# Talking Through a Nanobody on Ribosomal Protein uL29

The target is the large ribosomal subunit protein uL29 from Bacteria.

Target sequence, numbered from its first residue: MAFTKKVKQVYQNMTIEELKKELDKLTKEYISMNIQKSVKAPDNPMKIRNTRRLIALIKTLIREKELGIRK

Starting nanobody, numbered the same way straight along the chain: QVQLVQSGGGLVQAGGSLRLSCAASVRDSSIFVMGWYRQAPGKQRELVADIFMSDYTRYADSGKGRFTISRDNAKNTVYLQMNRLKPEDTAVYYCHAISIVDPDEEAWGQGTQVTVSS

Computed backbone of the complex, before any changes:
């Protein structure tokens, strides 16, 4: 995982429901960025990559909480 | 690079209210958490409140029920409404943000003094 300890810390104390709301918002942004990419080159290609990575982090946190590994 | 510009603050009597503002330099919704920390003399910088892309908010216990964080997405600006201020709220208040573009580079505002007199 390429994100810092700080990024993980901001999400760790959210409930599964709060994390799902963040995931939904980030997923919508990710889809929007991919649509815009097909029309013009993105201003910052790292934004698309990091959005995908943040989505993956949140999915992992949700799964860990569902399995009881993380509070 | 995200730059944060703070406004508001100042001197107020106990029981009064202040509203802090923090505007981010970016034009799109690349900031996934934005909020406020404070540092009183001789103390460590501590979280006051922050807000996430989903509008989830966190509040430190010290200001809970008295402070409200809000966001204007069109302006990339967050506000901290501080009510029923106490002398213990006296500190330098710093805006804080983390961007999706460079999540390793936390952005901090210049700081604003809030002084609450009895």
């Amino acid at each position: 995982m390429a994100f810092t300890k700080k990024v993980k810390q901001v999400y760790q104390n959210m409930t599964i429901e709060e994390l799902k709301k963040e995931l939904d918002k980030l997923t919508k942004e990710y889809i929007s960025m991919n649509i815009q990419k097909s029309v013009k080159a993105p201003d910052n290609p790292m934004k698309i990559r990091n959005t995908r990575r943040l989505i993956a982090l949140i999915k992992t946190l949700i799964r860990e909480k569902e399995l009881g590994i993380r509070k | 690079q995200v730059q944060l510009v703070q406004s508001g603050g100042g001197l107020v009597q106990a029981g009064g209210s202040l509203r802090l503002s923090c505007a981010a330099s970016v034009r799109d919704s690349s900031i996934f958490v934005m909020g406020w920390y404070r540092q009183a003399p001789g103390k460590q910088r501590e979280l006051v409140a922050d807000i996430f892309m989903s509008d989830y908010t966190r509040y430190a216990d010290s200001g809970k029920g008295r402070f409200t964080i809000s966001r204007d997405n069109a302006k990339n600006t967050v506000y901290l409404q501080m009510n029923r201020l106490k002398p213990e709220d006296t500190a330098v208040y710093y805006c804080h943000a983390i961007s999706i573009v460079d999540p390793d580079e936390e952005a901090w505002g210049q700081g604003t003094q809030v002084t609450v007199s009895s």

Every structure and every outcome here is computed, not measured, so experiments could tell a different story.

## The CDR2 edge, beside Glu22

We start in the binder's CDR2 loop with a single edit, Ser54 to Asn. It is predicted to weaken binding, by a large margin. In the baseline, Ser54 packs against the target's Lys21 and Glu22 and hydrogen-bonds to Glu22 through both its side chain and its backbone. With Asn, the model finds no reliable placement for the residue. Asn is also polar, so its extra bulk in a close-fitting spot is one possible reason. The baseline stays as it is.

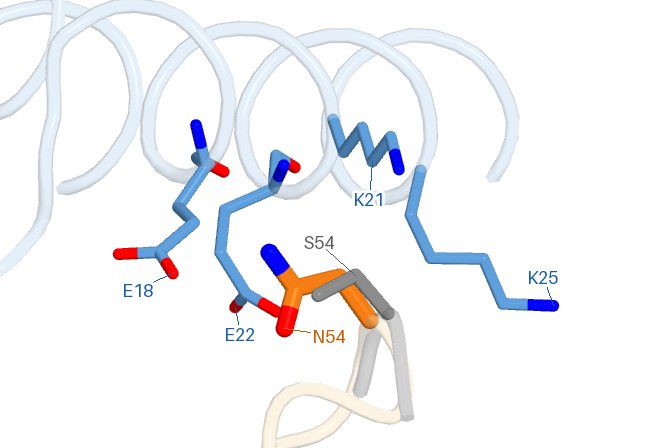
Ser54 to Asn, old side chain gray and new one orange, with the target's Glu18, Lys21, Glu22 and Lys25 in blue. Each close-up shows one of several predicted models, with close polar atoms joined by dashes; the text goes by what most predictions agree on, which may be fewer bonds.

## CDR3, near the target's N-terminus

Next come two neighbors in CDR3, Ile100 to Leu and Val101 to Ser. Carrying both, the binder is predicted to be greatly improved over the baseline. Ile100 packs on the target's Lys47, Asn50 and Thr51, and Val101 on Asn44 and Lys47; both backbones hydrogen-bond to Asn50. After the edits the pose shifts: Leu100 packs on Phe3 and Asn50, while Ser101 only grazes Met1 and Thr4. Leu100 against Phe3 is a sensible hydrophobic pairing, but the contacts don't fully explain so large a gain, and we can't divide it between the edits. Both carry forward into a new baseline.

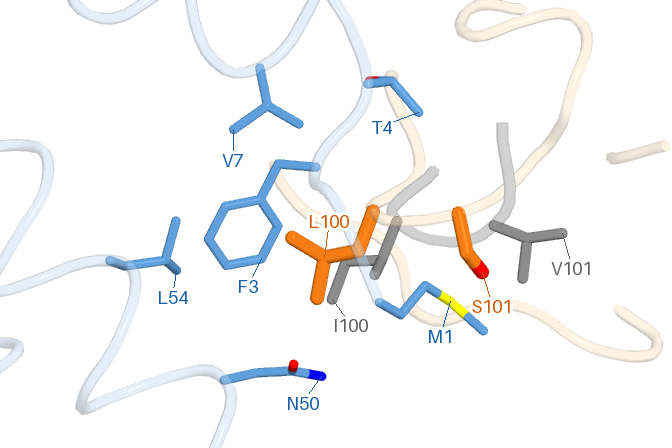
Ile100 to Leu and Val101 to Ser, with the target's Met1, Phe3, Thr4, Val7, Asn50 and Leu54.

## The CDR2 aromatics and their neighbors

Now three CDR2 edits at once: Phe52 to Trp, Ser54 to Tyr and Tyr56 to His. With them, the overall complex is predicted to be much more loosely bound. Trp52 keeps Val10, Tyr11 and Met14 but leaves Glu22. Tyr54 loses the hydrogen bond to Glu22 and packs on Leu26 and Glu29. Tyr56 had covered Met14, Glu18, Lys21, Glu22 and Lys25; His56 holds only Lys25, by packing and a hydrogen bond. The smaller His ring may simply cover less, though no single edit can be blamed. The baseline is unchanged.

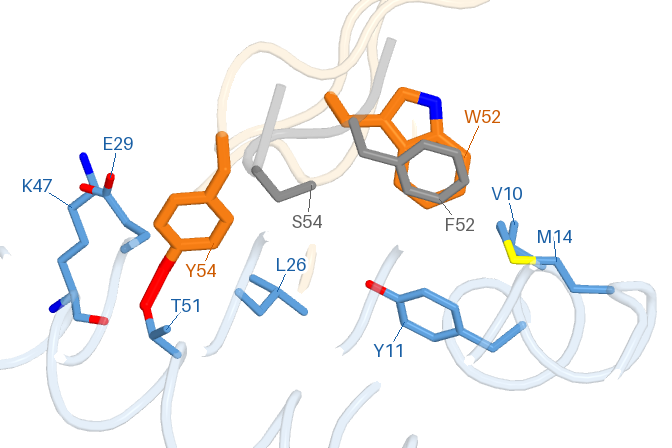
Phe52 to Trp and Ser54 to Tyr, with the target's Val10, Tyr11, Met14, Leu26, Glu29, Lys47 and Thr51.

Here we have Phe52 to Gly with Ser54 to Gly. The complex with this binder is predicted to be looser than with the baseline, a plain loss but not a drastic one. Phe52 had packed on Val10, Tyr11, Met14 and Glu22; Gly52 hardly meets Glu22. Gly54 hydrogen-bonds to Glu22 through its backbone, but the side-chain bond is gone, and the whole pose differs. Glycine has no side chain to offer, which probably matters, though the pair can't be separated. Neither edit is kept.

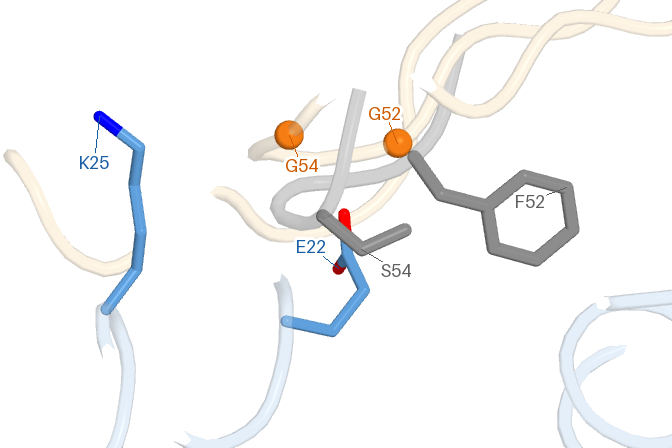
Phe52 to Gly and Ser54 to Gly, with the target's Glu22 and Lys25.

This design combines Arg58 to Lys in CDR2 with Ile98 to Leu and Leu100 to Tyr in CDR3. The combination is predicted to hurt, and badly. Arg58 had only light contact with Val10, Met14 and Glu18, and Lys58 has none that lasts. Ile98 packs on Lys6, where Leu98 makes only slight contact. Tyr100 keeps Phe3 and Asn50 and adds Leu54, so its own contacts don't account for the loss. Weaker packing around Lys6 may contribute, but the pose also shifts and the cause stays open. We return to the same baseline.

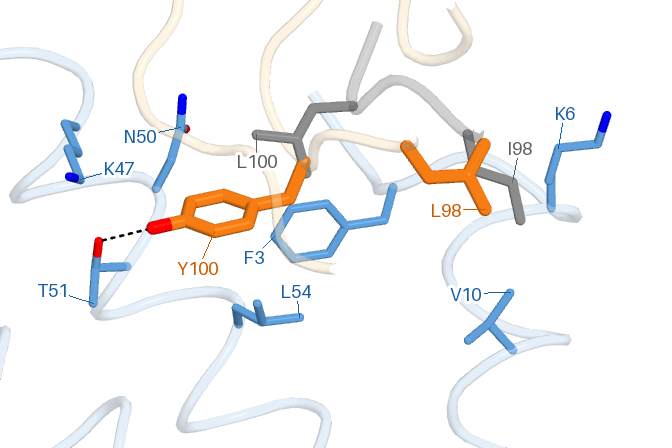
Ile98 to Leu and Leu100 to Tyr, with the target's Phe3, Lys6, Val10, Lys47, Asn50, Thr51 and Leu54.

Back in CDR2, we look at Tyr56 to Arg on its own. It is predicted to weaken binding substantially. Arg56 forms a salt bridge with the target's Glu18 and still packs on Met14, but the baseline Tyr56 also packs on Lys21, Glu22 and Lys25. The pose moves too, and Phe52 loses Tyr11. One new charge pair probably doesn't repay the broad contact of the aromatic ring. Tyr56 stays.

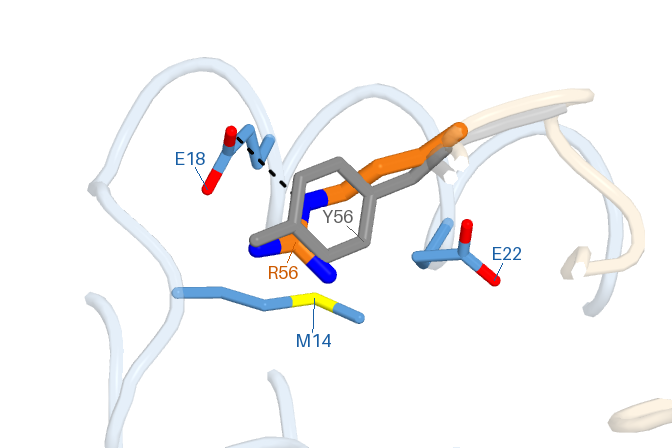
Tyr56 to Arg, with the target's Met14, Glu18 and Glu22.

## CDR1, CDR2 and CDR3 side by side

We now bring in CDR1, with Ser30 to Asp, alongside Phe52 to Trp and Met53 to Ile in CDR2. Carrying all three, the binder is predicted to be improved over the baseline, by a plain margin. Ser30 has no steady contact, whereas Asp30 forms a salt bridge with the target's Lys47. Trp52 gives up Glu22 but packs on Val7 as well as Val10, Tyr11 and Met14. Met53 only brushes Thr51 and Leu54; Ile53 packs on Lys25 and Leu26, with a backbone hydrogen bond to Glu22. Opposite charges and added hydrophobic contact both fit the gain, but the edits arrive together and share it. All three join the baseline.

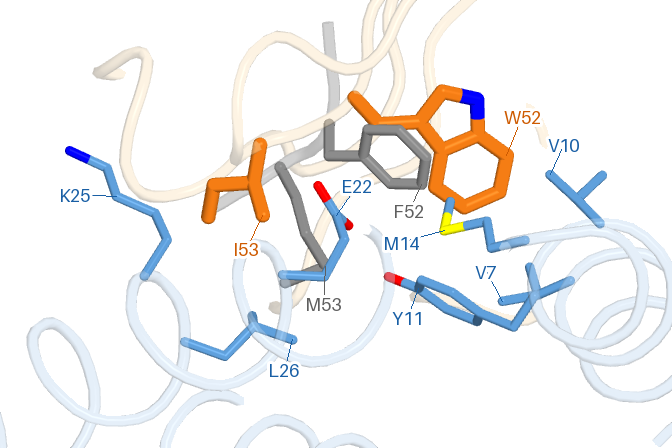
Phe52 to Trp and Met53 to Ile, with the target's Val7, Val10, Tyr11, Met14, Glu22, Lys25 and Leu26.

Ser54 to Asn is back, this time with Ser101 to Arg and Pro103 to Ile in CDR3. With these edits, the overall complex is predicted to be far more loosely bound. Asn54 now has a clear placement: it keeps its packing and backbone bond to Glu22, but its side chain bonds to the backbone of Glu18 instead of to Glu22. Ser101 had hydrogen-bonded to Asn44; Arg101 pairs with Asp43 but also lies against Lys47, a like charge that may be unwelcome. Ile103 keeps Pro103's contacts with Phe3 and Asn50. The blame can't be assigned, and the baseline holds.

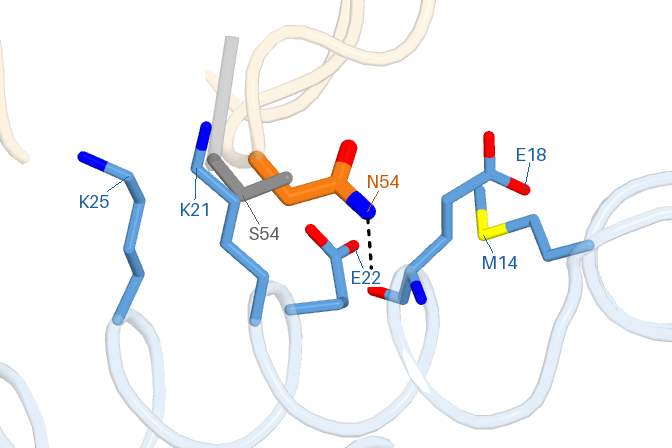
Ser54 to Asn, with the target's Met14, Glu18, Lys21, Glu22 and Lys25.

Here is a set of hydrophobic swaps: Phe32 to Leu in CDR1, Ile53 to Met in CDR2 and Pro103 to Leu in CDR3. The complex is predicted to be about as tight as with the baseline. Leu32 loses Phe3 but keeps Val7 and Leu54. Met53 repeats Ile53's contacts with Glu22, Lys25 and Leu26. Leu103 trades Phe3 for Leu54 and keeps Asn50. Hydrophobic character is preserved throughout, which may be why little changes. With no gain, the edits are not adopted.

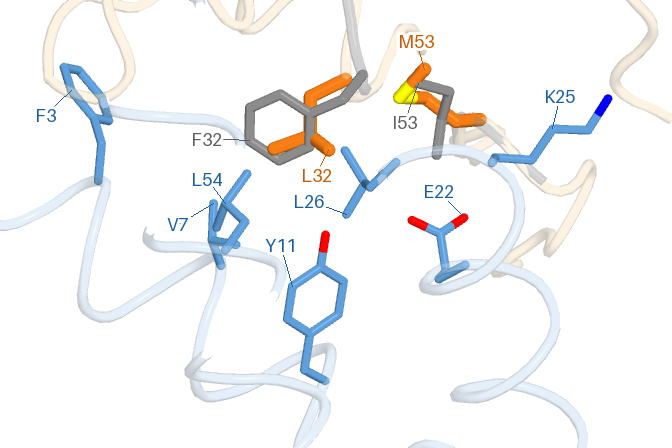
Phe32 to Leu and Ile53 to Met, with the target's Phe3, Val7, Tyr11, Glu22, Lys25, Leu26 and Leu54.

The next pair is Ser54 to Asp and Ser101 to Thr. Together they are predicted to hurt, by a large margin. In the baseline, Ser54 bonds to Glu22 and Ser101 to Asn44. After the edits, the model can't place either residue with confidence. A negative Asp beside the target's negative Glu22 is a likely source of trouble, but Thr101 comes along with it, so its share is unknown. Both serines remain.

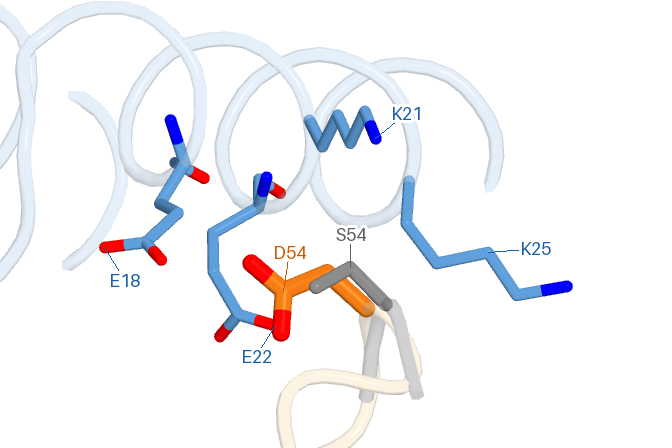
Ser54 to Asp, with the target's Glu18, Lys21, Glu22 and Lys25.

Larger aromatics come next, Ile53 to Phe and Leu100 to Trp. The pair is predicted to have no real effect on binding. Phe53 keeps Leu26 but loses Lys25 and the backbone bond to Glu22. Trp100 keeps Leu26, Lys47 and the backbone bond to Asn50, and its larger surface also packs on Phe3, Asn50, Thr51 and Leu54. Meanwhile Asp30 swaps its salt bridge with Lys47 for a hydrogen bond to Asn44. Gains and losses may roughly cancel. The baseline is kept.

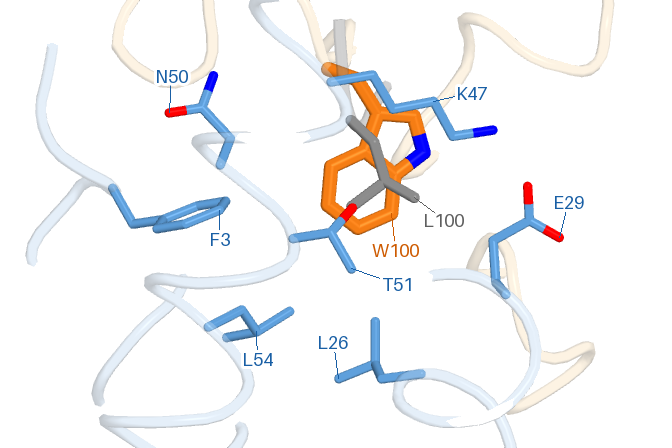
Leu100 to Trp, with the target's Phe3, Leu26, Glu29, Lys47, Asn50, Thr51 and Leu54.

## The CDR3 tip and the CDR2 base

At the tip of CDR3, we take Pro103 to Asp alone. Carrying it, the binder is predicted to be severely impaired relative to the baseline. Pro103 packs on the target's Phe3 and Asn50, and Asp103 holds no steady contact at all. The pose shifts, Trp52 loses Val7 and the salt bridge from Asp30 to Lys47 disappears. A charged side chain is probably a poor partner for Phe3. Pro103 stays.

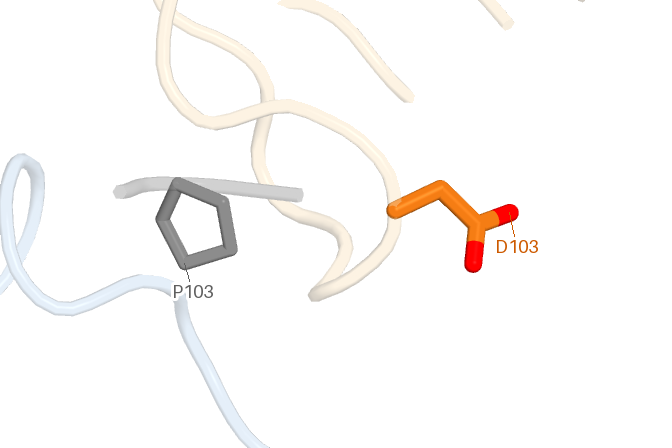
Pro103 to Asp, with no target residue close enough to be drawn.

In CDR2, Trp52 to Phe puts the original residue back into the newer background. With it, the overall complex is predicted to be more loosely bound, by a plain margin. Phe52 regains Glu22 but loses Val7, while Phe32 loses Phe3 and Val7, and Ile53 loses its backbone bond to Glu22. Phe's smaller ring system likely covers less of the hydrophobic surface. Trp52 is retained.

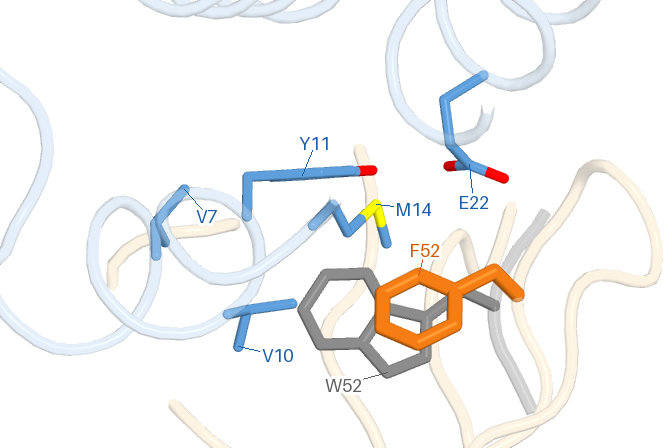
Trp52 to Phe, with the target's Val7, Val10, Tyr11, Met14 and Glu22.

Beside Pro103 sits Asp104, and the edit is Asp104 to His. The complex is predicted to be tighter than with the baseline, again by a plain margin. Yet Asp104 packs on Met1, while His104 only skims Met1, Ala2 and Thr4, and Asp30 loses its salt bridge with Lys47. The contacts don't explain this gain. His104 enters the baseline all the same.

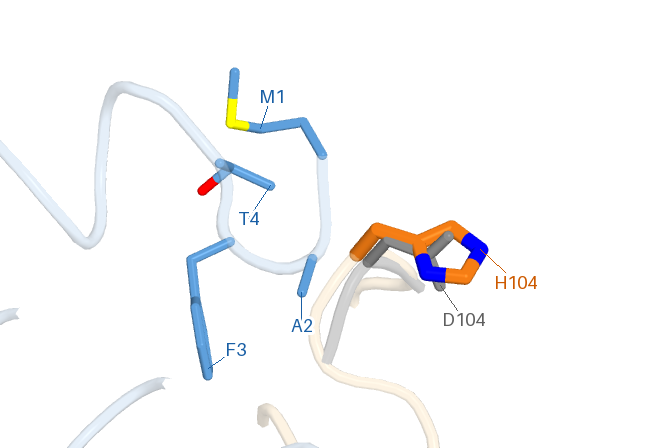
Asp104 to His, with the target's Met1, Ala2, Phe3 and Thr4.

We test position 100 again with Leu100 to Ala. This edit is predicted to hurt a great deal. Leu100 packs on Thr51 and hydrogen-bonds to Asn50 through its backbone; for Ala100 the model offers no trustworthy placement. Ala is hydrophobic too, so the lost size is the likelier problem. Leu100 remains.

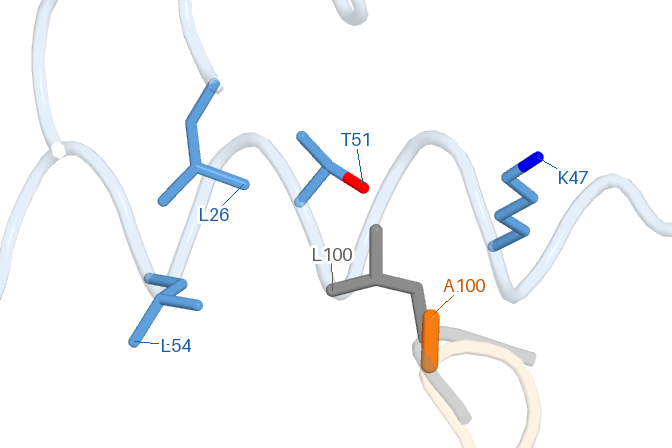
Leu100 to Ala, with the target's Leu26, Lys47, Thr51 and Leu54.

Ile53 to Gly removes a side chain from CDR2. It is predicted to weaken binding greatly. Ile53 packs on Lys25 and Leu26 and makes a backbone bond to Glu22, and Gly53 keeps none of this. Ser54 also loses its packing on Lys21. The missing hydrophobic side chain is a reasonable explanation. Ile53 is kept.

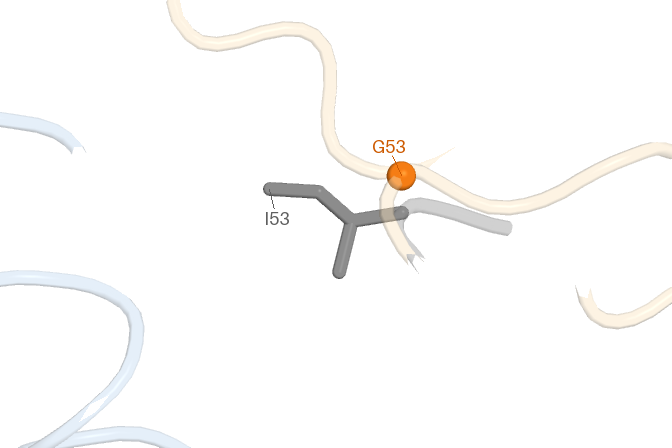
Ile53 to Gly, with no target residue close enough to be drawn.

Finally, Leu100 to Tyr is paired with Glu106 to Gln, both in CDR3. Carrying the two, the binder is predicted to be much impaired relative to the baseline. Glu106 forms a salt bridge with the target's Lys6, which a neutral Gln can't do. Neither new residue gets a dependable placement, so the contacts can't say which edit matters more. The baseline stands.

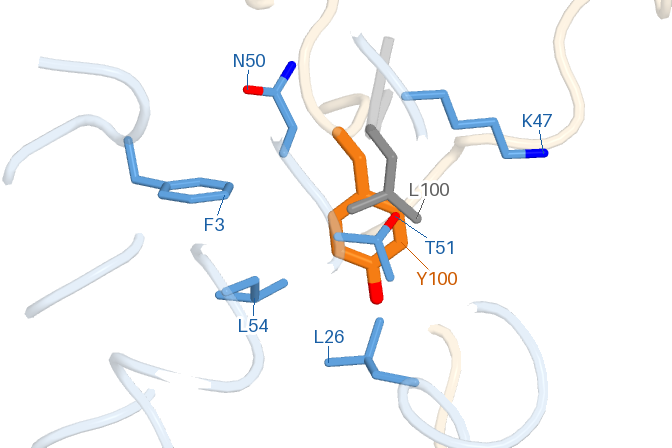
Leu100 to Tyr, with the target's Phe3, Leu26, Lys47, Asn50, Thr51 and Leu54.

## Where the design ends up

The best design overall is the one that gained His104. It also carries Asp30, Trp52, Ile53, Leu100 and Ser101, and it is predicted to bind far better than the start.

Final nanobody sequence: QVQLVQSGGGLVQAGGSLRLSCAASVRDSDIFVMGWYRQAPGKQRELVADIWISDYTRYADSGKGRFTISRDNAKNTVYLQMNRLKPEDTAVYYCHAISLSDPHEEAWGQGTQVTVSS

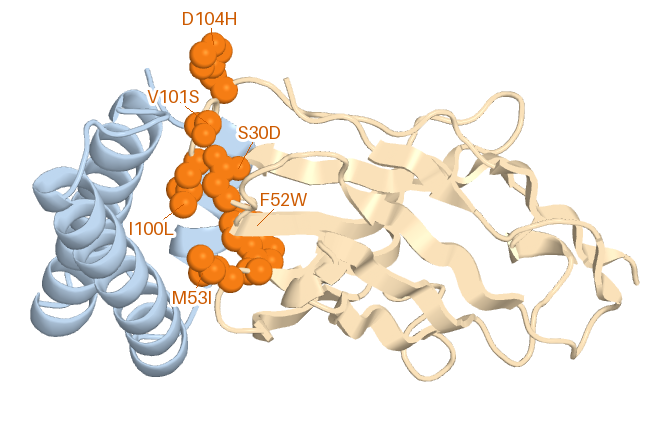
The whole final complex, target pale blue and binder pale orange, with the side chains that differ from the start as orange spheres.

## What uL29 wants from a binder

The predictions favor a large aromatic at position 52, over the target's Val7, Val10 and Tyr11, with Trp ahead of Phe in the later background. Position 53 wants a real hydrophobic side chain near Leu26: Ile serves, Met and Phe appear in neutral combinations, and Gly fails alone. Position 54 favors a small Ser facing Glu22; every replacement comes with a loss, though only Asn is tested alone. Tyr56 beats Arg, and His is seen only in a losing combination.

In CDR3, Leu100 suits its place near Asn50 and Thr51. Ala is too little, Trp is tolerated alongside Phe53, and Tyr appears only in losing combinations. Position 103 should avoid the charge of Asp near Phe3. His104 is favored over Asp for reasons the contacts don't show.

Other lessons are softer. Asp30 can pair with Lys47, but that salt bridge comes and goes. Glu106 matches Lys6, yet its replacement is never isolated. So the modelled advice is to cover the hydrophobic patch generously, keep Ser at Glu22, and avoid stripping side chains from positions 53 and 100.